The target was an acylphosphatase from Chloroflexota, a small enzyme that hydrolyzes acyl phosphates. Its site, approached by an antibody Fv, spanned several loops and the neighboring helix and strand surfaces.

Target sequence: MSLSDIVRMEATVMGMVQGVYFRQYTLQEARRLNLVGWVANQPDGAVRVVAEGNIEALNQFLEYLHKGSPASHVRDVAVNWTAAGDEFTDFRVRYL

Starting Fv: VH: QVQLQESGPGLVKPSQTLSLTCSFSGFSLSTSVLAVGWIRQPSGKGLEWLAYIFSDGLISYNPSLKSRLTISKDTSKNQVSLKITSVTAADTAVYFCARRDRFAASYWGQGTLVTVSS VL: DIQMTQSTSSLSASVGDRVTITCRASQRIGNNVAWYQQKPGKAVKLLIYYANTLQSGVPSRFSGSGSGTDYTLTISSLQQEDFATYFCQQNYDDTPTFGQGTKLEIK

Predicted complex (target, then binder):
């Protein structure tokens, strides 16, 4: 897999997004889209997401992050796009 | 009026499978923000969460017990079931079913005692 | 697992007293805390969720507060029916964990 085919998205999801199974639903969506990376709760109440994959899949994933889990209320998603580090083999829930 | 009621065997022998049923009324598992699940309390001890099943089918298990737990639902009967395999004396507890709303277990049953004994 | 510690296992008080029950998390958990009341032979009742939001039908004498790792449940004027065991619970991660409980006894 060439690094030139893979893009990295780093996102911070803000709102009422903790304690609502946001990370579990995010894991399901990332696997459906064949993305690698991780999702984690932040101590400040936000959820951090790092994902690598093709840009079309990442754009679908970003649309999902704006909707969130059924019990969540997403206020905003701050996104940064970078070159892939090719450092992930799966998508996991991480604990910060 | 939301009500949940646990049903279980009372006594189970070691190594067998414990089966529990939660029957509920006053709501259905038709929304994705609701879950029904199980919490247990060994005698003289604290509460331990076991599992949730959501109306959309998402399942979450306590990781320390996941290999022994199976949760399922029958939405037409307003029932949620839990199986715990290979039970030991450590599984002796009062078992509660509860409805989880957005952030917490908002409604609980009265609990049912299950004793694991030879 | 995130541990929730209720350092006081038993507390004696009289009707009319202001009572504070504390809970400490092993890490920062934000507002992801709930409080429950348990009486023998009765269904457990949710009192407070999201650290400080009162559940519908719960008397206003109950309140929750705290941030970071330290959380409290306060009963502003204790009533006869408030003698029970109280549990805190975190729901910060996907594995909810409970404090050991604080039994509130009549003096």
């Amino acid at each position: 897999m060439s690094l030139s085919d893979i893009v990295r998205m780093e996102a911070t999801v803000m709102g009422m997004v903790q304690g609502v199974y946001f990370r579990q639903y995010t894991l399901q969506e990332a696997r459906r889209l064949n993305l690698v990376g991780w999702v984690a709760n932040q101590p400040d109440g936000a959820v951090r997401v790092v994902a690598e994959g093709n840009i079309e899949a990442l754009n679908q994933f970003l649309e999902y992050l704006h909707k969130g889990s059924p019990a969540s209320h997403v206020r905003d998603v701050a996104v940064n796009w970078t070159a892939a580090g090719d450092e992930f083999t799966d998508f996991r829930v991480r604990y910060l | 009026q939301v009500q949940l009621q646990e049903s279980g065997p009372g006594l189970v022998k070691p190594s067998q499978t414990l089966s529990l049923t939660c029957s509920f009324s006053g709501f259905s598992l038709s929304t994705s923000v609701l879950a029904v699940g199980w919490i247990r309390q060994p005698s003289g001890k604290g509460l331990e969460w076991l599992a949730y099943i959501f109306s959309d089918g998402l399942i979450s298990y306590n990781p320390s017990l996941k290999s022994r737990l199976t949760i399922s639902k029958d939405t037409s009967k307003n029932q949620v079931s839990l199986k715990i395999t290979s039970v030991t004396a450590a599984d002796t507890a009062v078992y509660f079913c509860a409805r989880r709303d957005r952030f917490a277990a908002s409604y609980w049953g009265q609990g049912t005692l299950v004793t694991v004994s030879s | 697992d995130i541990q929730m510690t209720q350092s006081t296992s038993s507390l004696s008080a009289s009707v009319g007293d202001r009572v504070t029950i504390t809970c400490r998390a092993s890490q920062r958990i934000g507002n992801n805390v709930a409080w429950y009341q348990q009486k023998p032979g009765k269904a457990v009742k949710l009192l407070i969720y999201y650290a400080n939001t009162l559940q519908s039908g719960v008397p206003s004498r109950f309140s929750g507060s705290g941030s970071g790792t330290d959380y409290t449940l306060t009963i502003s004027s204790l009533q006869q029916e408030d003698f029970a065991t109280y549990f805190c619970q975190q729901n910060y991660d996907d594995t909810p964990t409970f404090g050991q409980g604080t039994k509130l006894e009549i003096k």

The site comprised loop residues Q18, G19, V20, Y21, P70, A71 and Y95, helix residues R23, Q24, Y25 and Q28, and strand residues M16, N41, Q42 and G45. Binder residues are prefixed HC (heavy chain) or LC (light chain), and target residues have no prefix. Numbering is sequential along each chain and follows no antibody scheme. Every structure was predicted and every outcome computed from those models, so nothing was measured.

The first variant, HC V33G, came out ahead of the starting design in the prediction. The start had no reliable pose, whereas the variant placed this CDR-H1 glycine just within reach of P70 and A71. Removing the branched side chain may have let the loop settle beside the proline. This design became the incumbent.

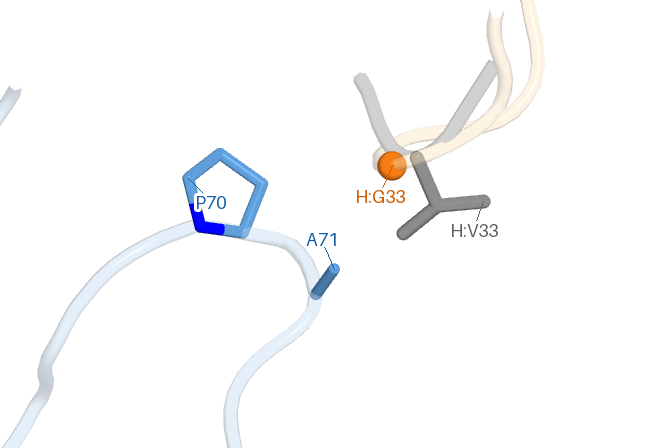
HC V33G near P70 and A71, with the old side chain in gray, the new residue in orange and target residues in blue. Here and below, any dashes link polar atoms that lie close in one sampled model; some don't hold up in repeat predictions, and the text doesn't count them.

HC D56W, in CDR-H2, underperformed the incumbent by a wide margin in silico. The aspartate had both hydrogen-bonded to Y25 and rested against it, and with tryptophan the Fv could not be placed confidently. The indole was probably a poor substitute for a compact polar partner.

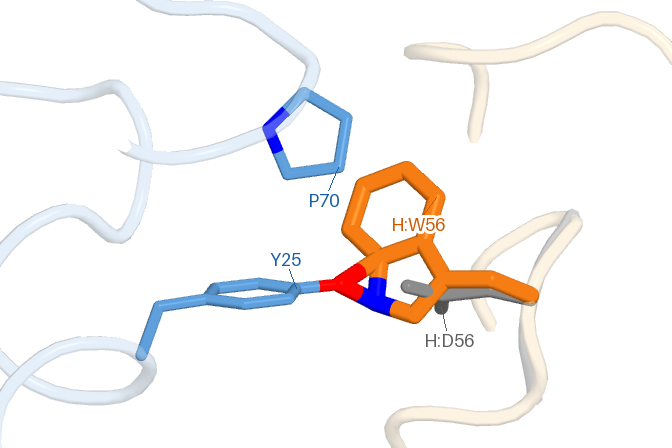
HC D56W beside target Y25 and P70.

HC R100A was expected to reduce affinity. This CDR-H3 arginine had hydrogen-bonded to the backbone of G19 and lain against Y21, and the alanine variant gave no dependable pose. A methyl group was presumably too small to supply either contact.

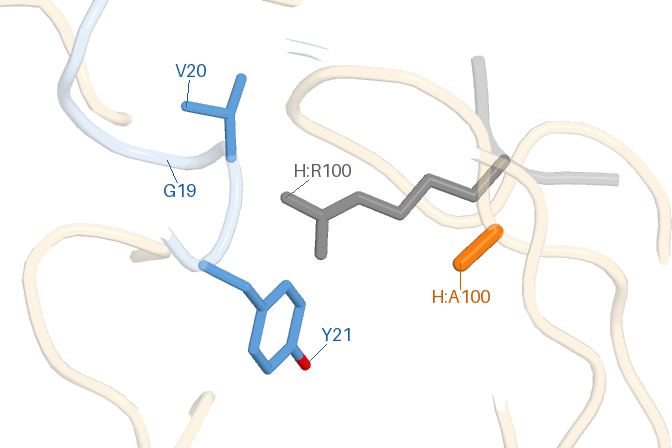
HC R100A with target G19, V20 and Y21.

HC D56R came out far behind in the prediction, with no well-defined binding mode. It replaced the short, negative partner of Y25 with a long, positive side chain, so either length or the loss of a hydrogen-bond acceptor could have been responsible.

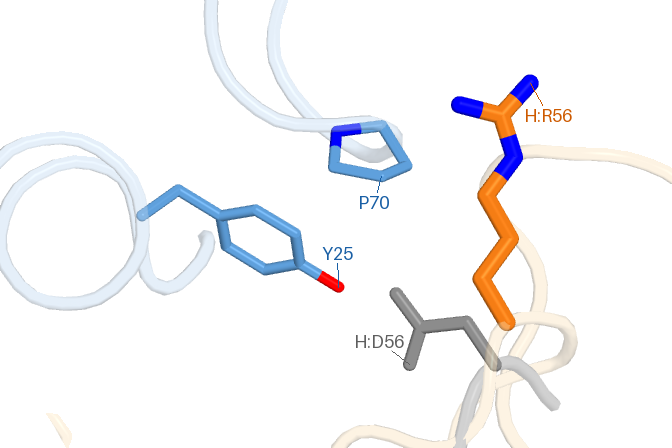
HC D56R shown with target Y25 and P70.

LC G30N outperformed the incumbent in silico. The CDR-L1 glycine had only grazed P43, while the asparagine formed a hydrogen bond to Q18. LC N32 lost its own bond to Q18, so the glutamine in effect changed partners, perhaps to a better-placed one. The edit was carried forward alongside HC V33G.

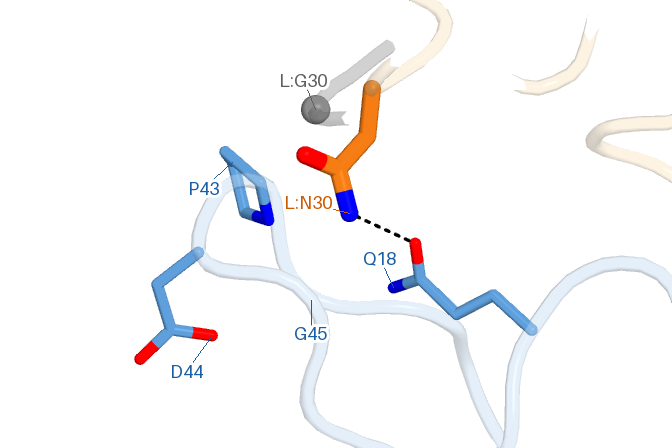
LC G30N among target Q18, P43, D44 and G45.

HC Y52D was expected to reduce affinity sharply. The CDR-H2 tyrosine had made only marginal contact with Y21, and the aspartate gained a hydrogen bond to it, so the contacts did not explain the result. Burying a charge, or removing a ring that supported nearby binder residues, may have cost more than the bond returned.

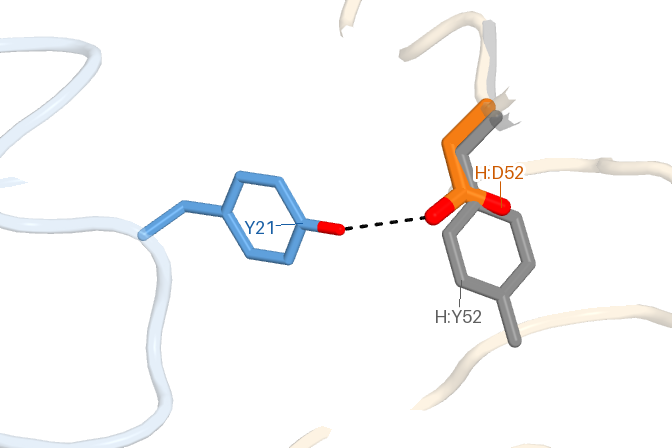
HC Y52D next to target Y21.

With HC D56L, the design fell far behind in the prediction. Leucine merely brushed Y25 and P70, giving up the aspartate's hydrogen bond and close fit with Y25. HC L58 gained packing against Y21 and Q24, but this did not compensate. Since leucine is fairly close to aspartate in shape, the result suggested that polarity mattered here.

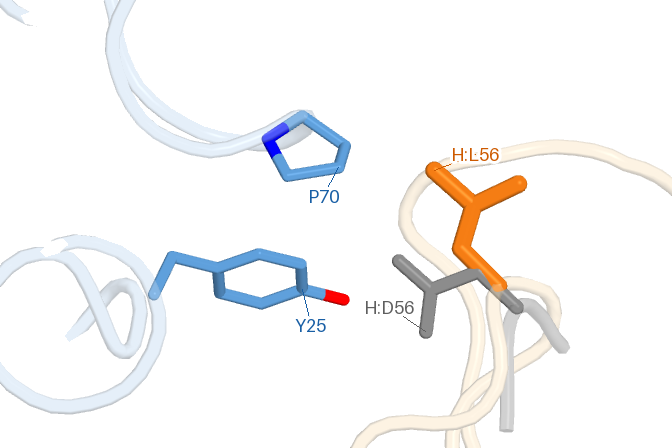
HC D56L with target Y25 and P70.

HC G33L underperformed in silico. Leucine pressed against P70 where glycine had scarcely reached it, while HC L58 gained packing on Y21 and HC S60 a hydrogen bond to it. The added contacts did not account for the decline. Both valine and leucine had now trailed glycine, suggesting that this loop needed room or backbone freedom.

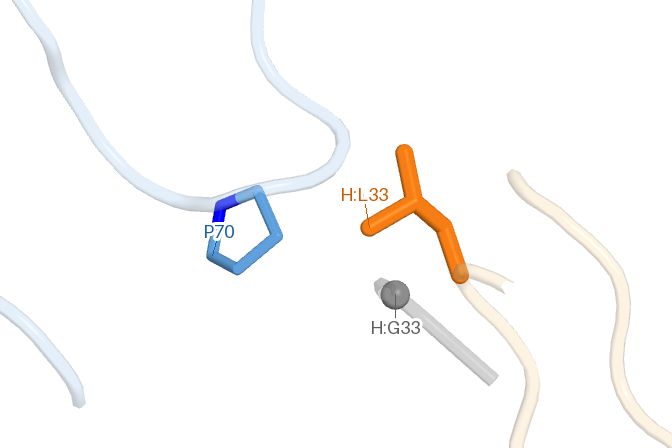
HC G33L beside target P70.

A variant combining HC Y52F, HC R100V and LC D94F came out far behind in the prediction and had no reliable pose. In the incumbent, HC Y52 had skimmed Y21, and HC R100 had engaged G19 and Y21. LC D94, in CDR-L3, had formed a salt bridge with R23, packed against Y21 and Q24, and bonded to Y21 through its own backbone. Losing the salt bridge was a plausible cause, but the edits could not be separated.

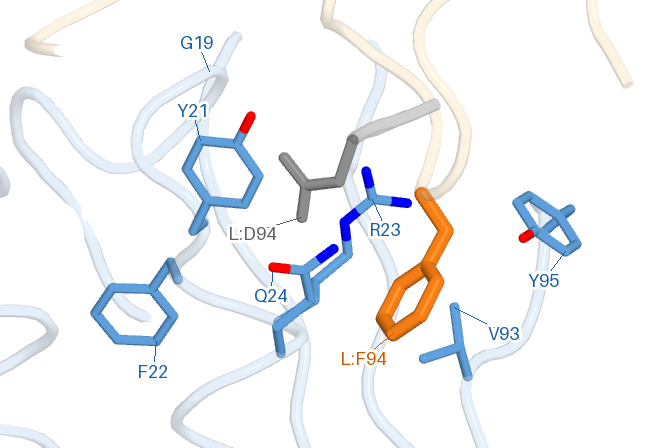
LC D94F with target residues including G19, Y21, R23, Q24 and Y95.

HC D56V was expected to reduce affinity greatly, and its pose was uncertain. Valine's side chain could not reproduce the hydrogen bond to Y25. Aromatic, basic and aliphatic replacements had all fared poorly, which pointed to a need for a short polar acceptor.

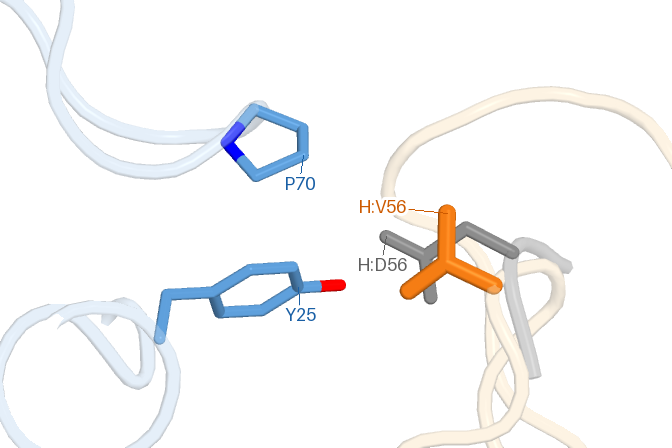
HC D56V near target Y25 and P70.

LC D93Y underperformed heavily in silico and left the Fv without a trustworthy placement. The aspartate had hydrogen-bonded to R23 through its own backbone, which tyrosine could in principle also do. The contact alone was therefore no explanation, and the side chain may have helped to shape CDR-L3.

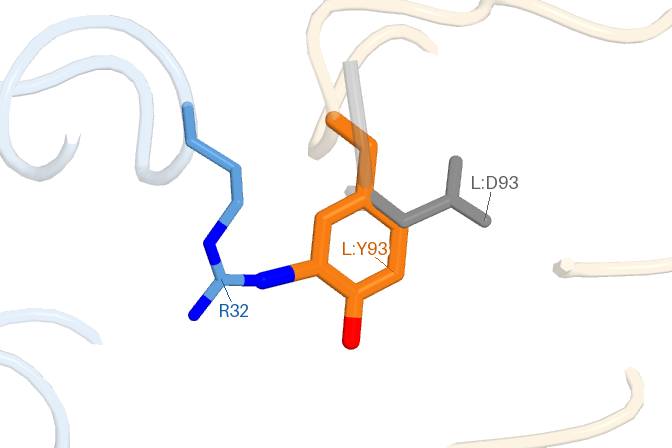
LC D93Y and target R32, with the old binder laid onto the new pose.

LC D93W likewise finished far behind in the prediction. No convincing pose emerged in which to look for the backbone bond to R23. The two aromatic variants together suggested that this position either tolerated bulk poorly or benefited from a negative charge near the arginine.

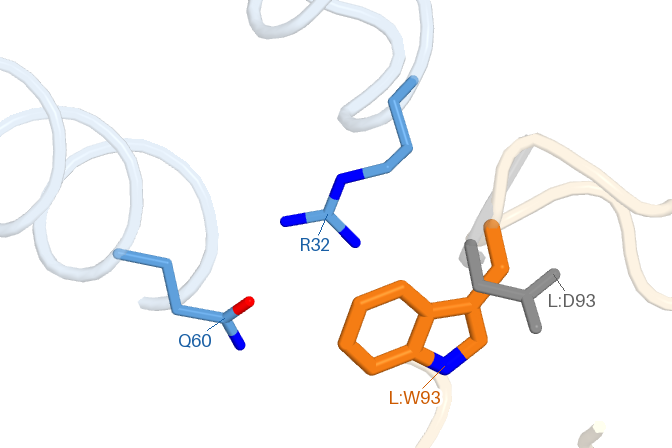
LC D93W with target R32 and Q60, the old binder overlaid on the new pose.

LC N32L was expected to enhance affinity. The CDR-L1 asparagine, no longer bonded to Q18, had made only glancing contact with Q18 and G19. Leucine packed against both, and HC F103 gained packing on G19. Glycine leaves its backbone exposed, and a nonpolar side chain probably covered that flat patch better. The edit joined the incumbent.

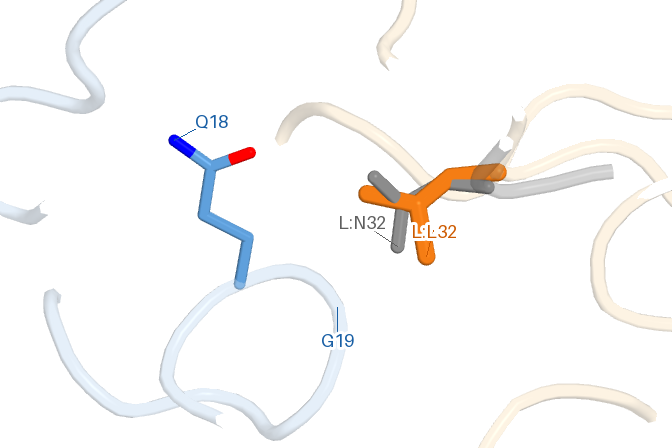
LC N32L beside target Q18 and G19.

Together, HC S60D, LC Y92F and LC D94S underperformed severely in silico, with no credible pose. HC S60 had rested on Y21, while LC Y92 had packed against N41 and used its backbone to bond to R23 and N41. LC D94 had supplied the R23 salt bridge, a hydrogen bond to Q24 and packing on Y21 and Q24. Removing that acid or adding one beside Y21 might have been costly, but no edit was isolated.

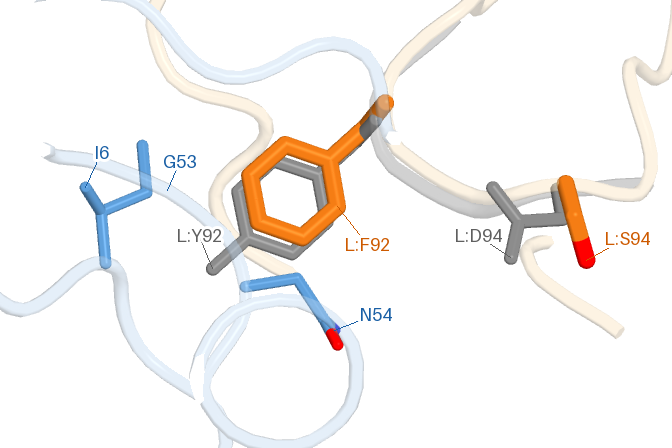
LC Y92F and LC D94S with target I6, G53 and N54, the old binder superposed on the new pose.

HC F54Y came out far behind in the prediction. Both rings sat against Y21 from CDR-H2, so the contacts offered no explanation. The added hydroxyl may have been crowded or buried without a partner.

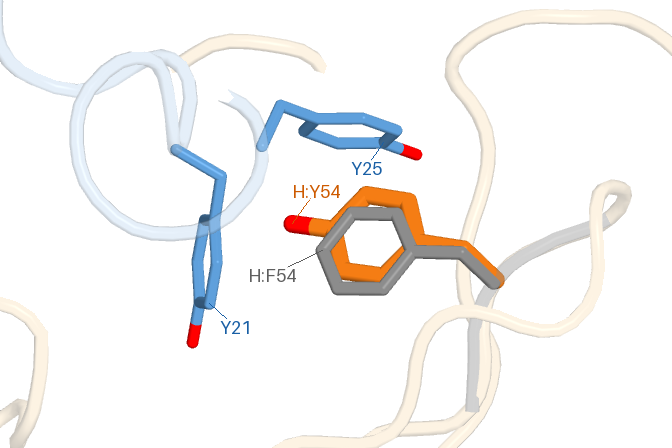
HC F54Y with target Y21 and Y25.

LC Y92S was expected to reduce affinity. Serine kept the backbone hydrogen bond to N41 but lost the one to R23, along with the packing on N41. HC F103 also ceased to pack against G19. The large side chain may have steadied CDR-L3 and, through it, the wider interface.

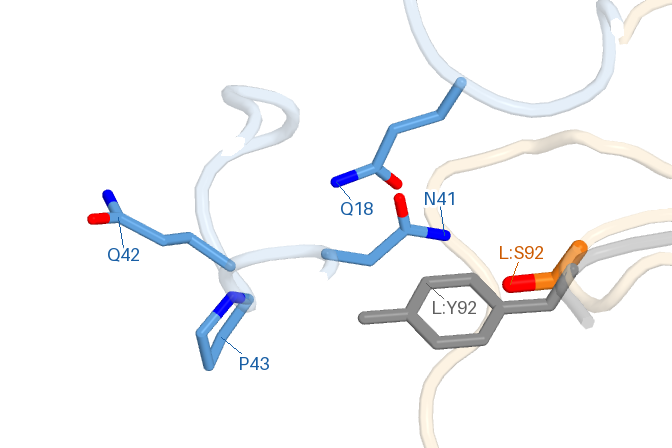
LC Y92S among target Q18, N41, Q42 and P43.

LC L32S underperformed the incumbent in silico. Serine hardly reached Q18 and G19, and the HC F103 packing on G19 disappeared. This mirrored the earlier asparagine and supported the inference that the patch suited nonpolar bulk.

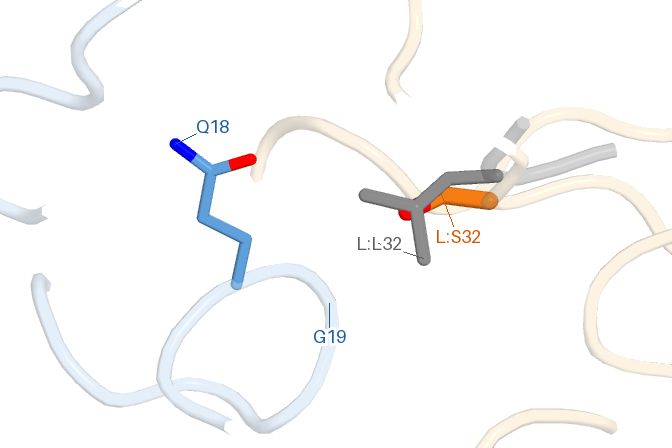
LC L32S near target Q18 and G19.

The combination of HC S60V, HC R100H and LC T53R came out ahead in the prediction. Valine and histidine each kept their predecessor's packing on Y21, although histidine gave up the bond to the G19 backbone. In CDR-L2, the new arginine lightly touched M16, where threonine had made no consistent contact. LC N91 gained a hydrogen bond and packing with Y21, while LC D94 lost its bond to Q24. A snugger enclosure of Y21 might have explained the gain, but no single edit could be credited. All three were kept.

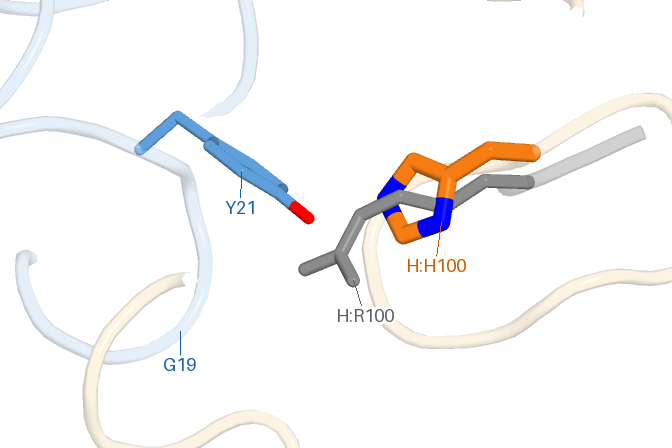
HC R100H with target G19 and Y21.

That variant was the best overall, with a confidently modelled interface, and it came out far ahead of the start in the prediction. It carried HC V33G, HC S60V, HC R100H, LC G30N, LC N32L and LC T53R.

Final Fv: VH: QVQLQESGPGLVKPSQTLSLTCSFSGFSLSTSGLAVGWIRQPSGKGLEWLAYIFSDGLIVYNPSLKSRLTISKDTSKNQVSLKITSVTAADTAVYFCARHDRFAASYWGQGTLVTVSS VL: DIQMTQSTSSLSASVGDRVTITCRASQRINNLVAWYQQKPGKAVKLLIYYANRLQSGVPSRFSGSGSGTDYTLTISSLQQEDFATYFCQQNYDDTPTFGQGTKLEIK

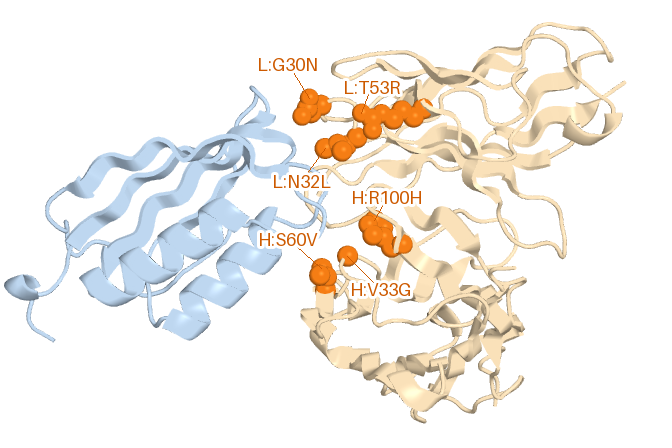
The whole final complex, with the target in pale blue, the binder in pale orange and side chains that differ from the start as orange spheres.

The predictions favored a binder that surrounded Y21, using HC F54, HC V60, HC H100, LC N91 and LC D94, with LC N91 also supplying a hydrogen bond. On the helix they favored short acidic side chains: HC D56 bonded to Y25, helped by packing from HC L58, and LC D94 paired with R23, although it was changed only alongside other edits. The stretch from M16 to V20 suited nonpolar or aromatic cover from LC L32, HC F103 and LC Y50, plus an amide at LC N30 for Q18. LC Y92 contributed packing on N41 and backbone bonds to R23 and N41, while HC R102 bonded to the backbone of A71.

The predictions also favored leaving HC G33 without a side chain beside P70. They argued against hydrophobic or basic replacements for HC D56, aromatics in place of LC D93, an acid in place of HC Y52, a hydroxyl on HC F54, and trimming LC L32, LC Y92 or HC position 100 to a small residue.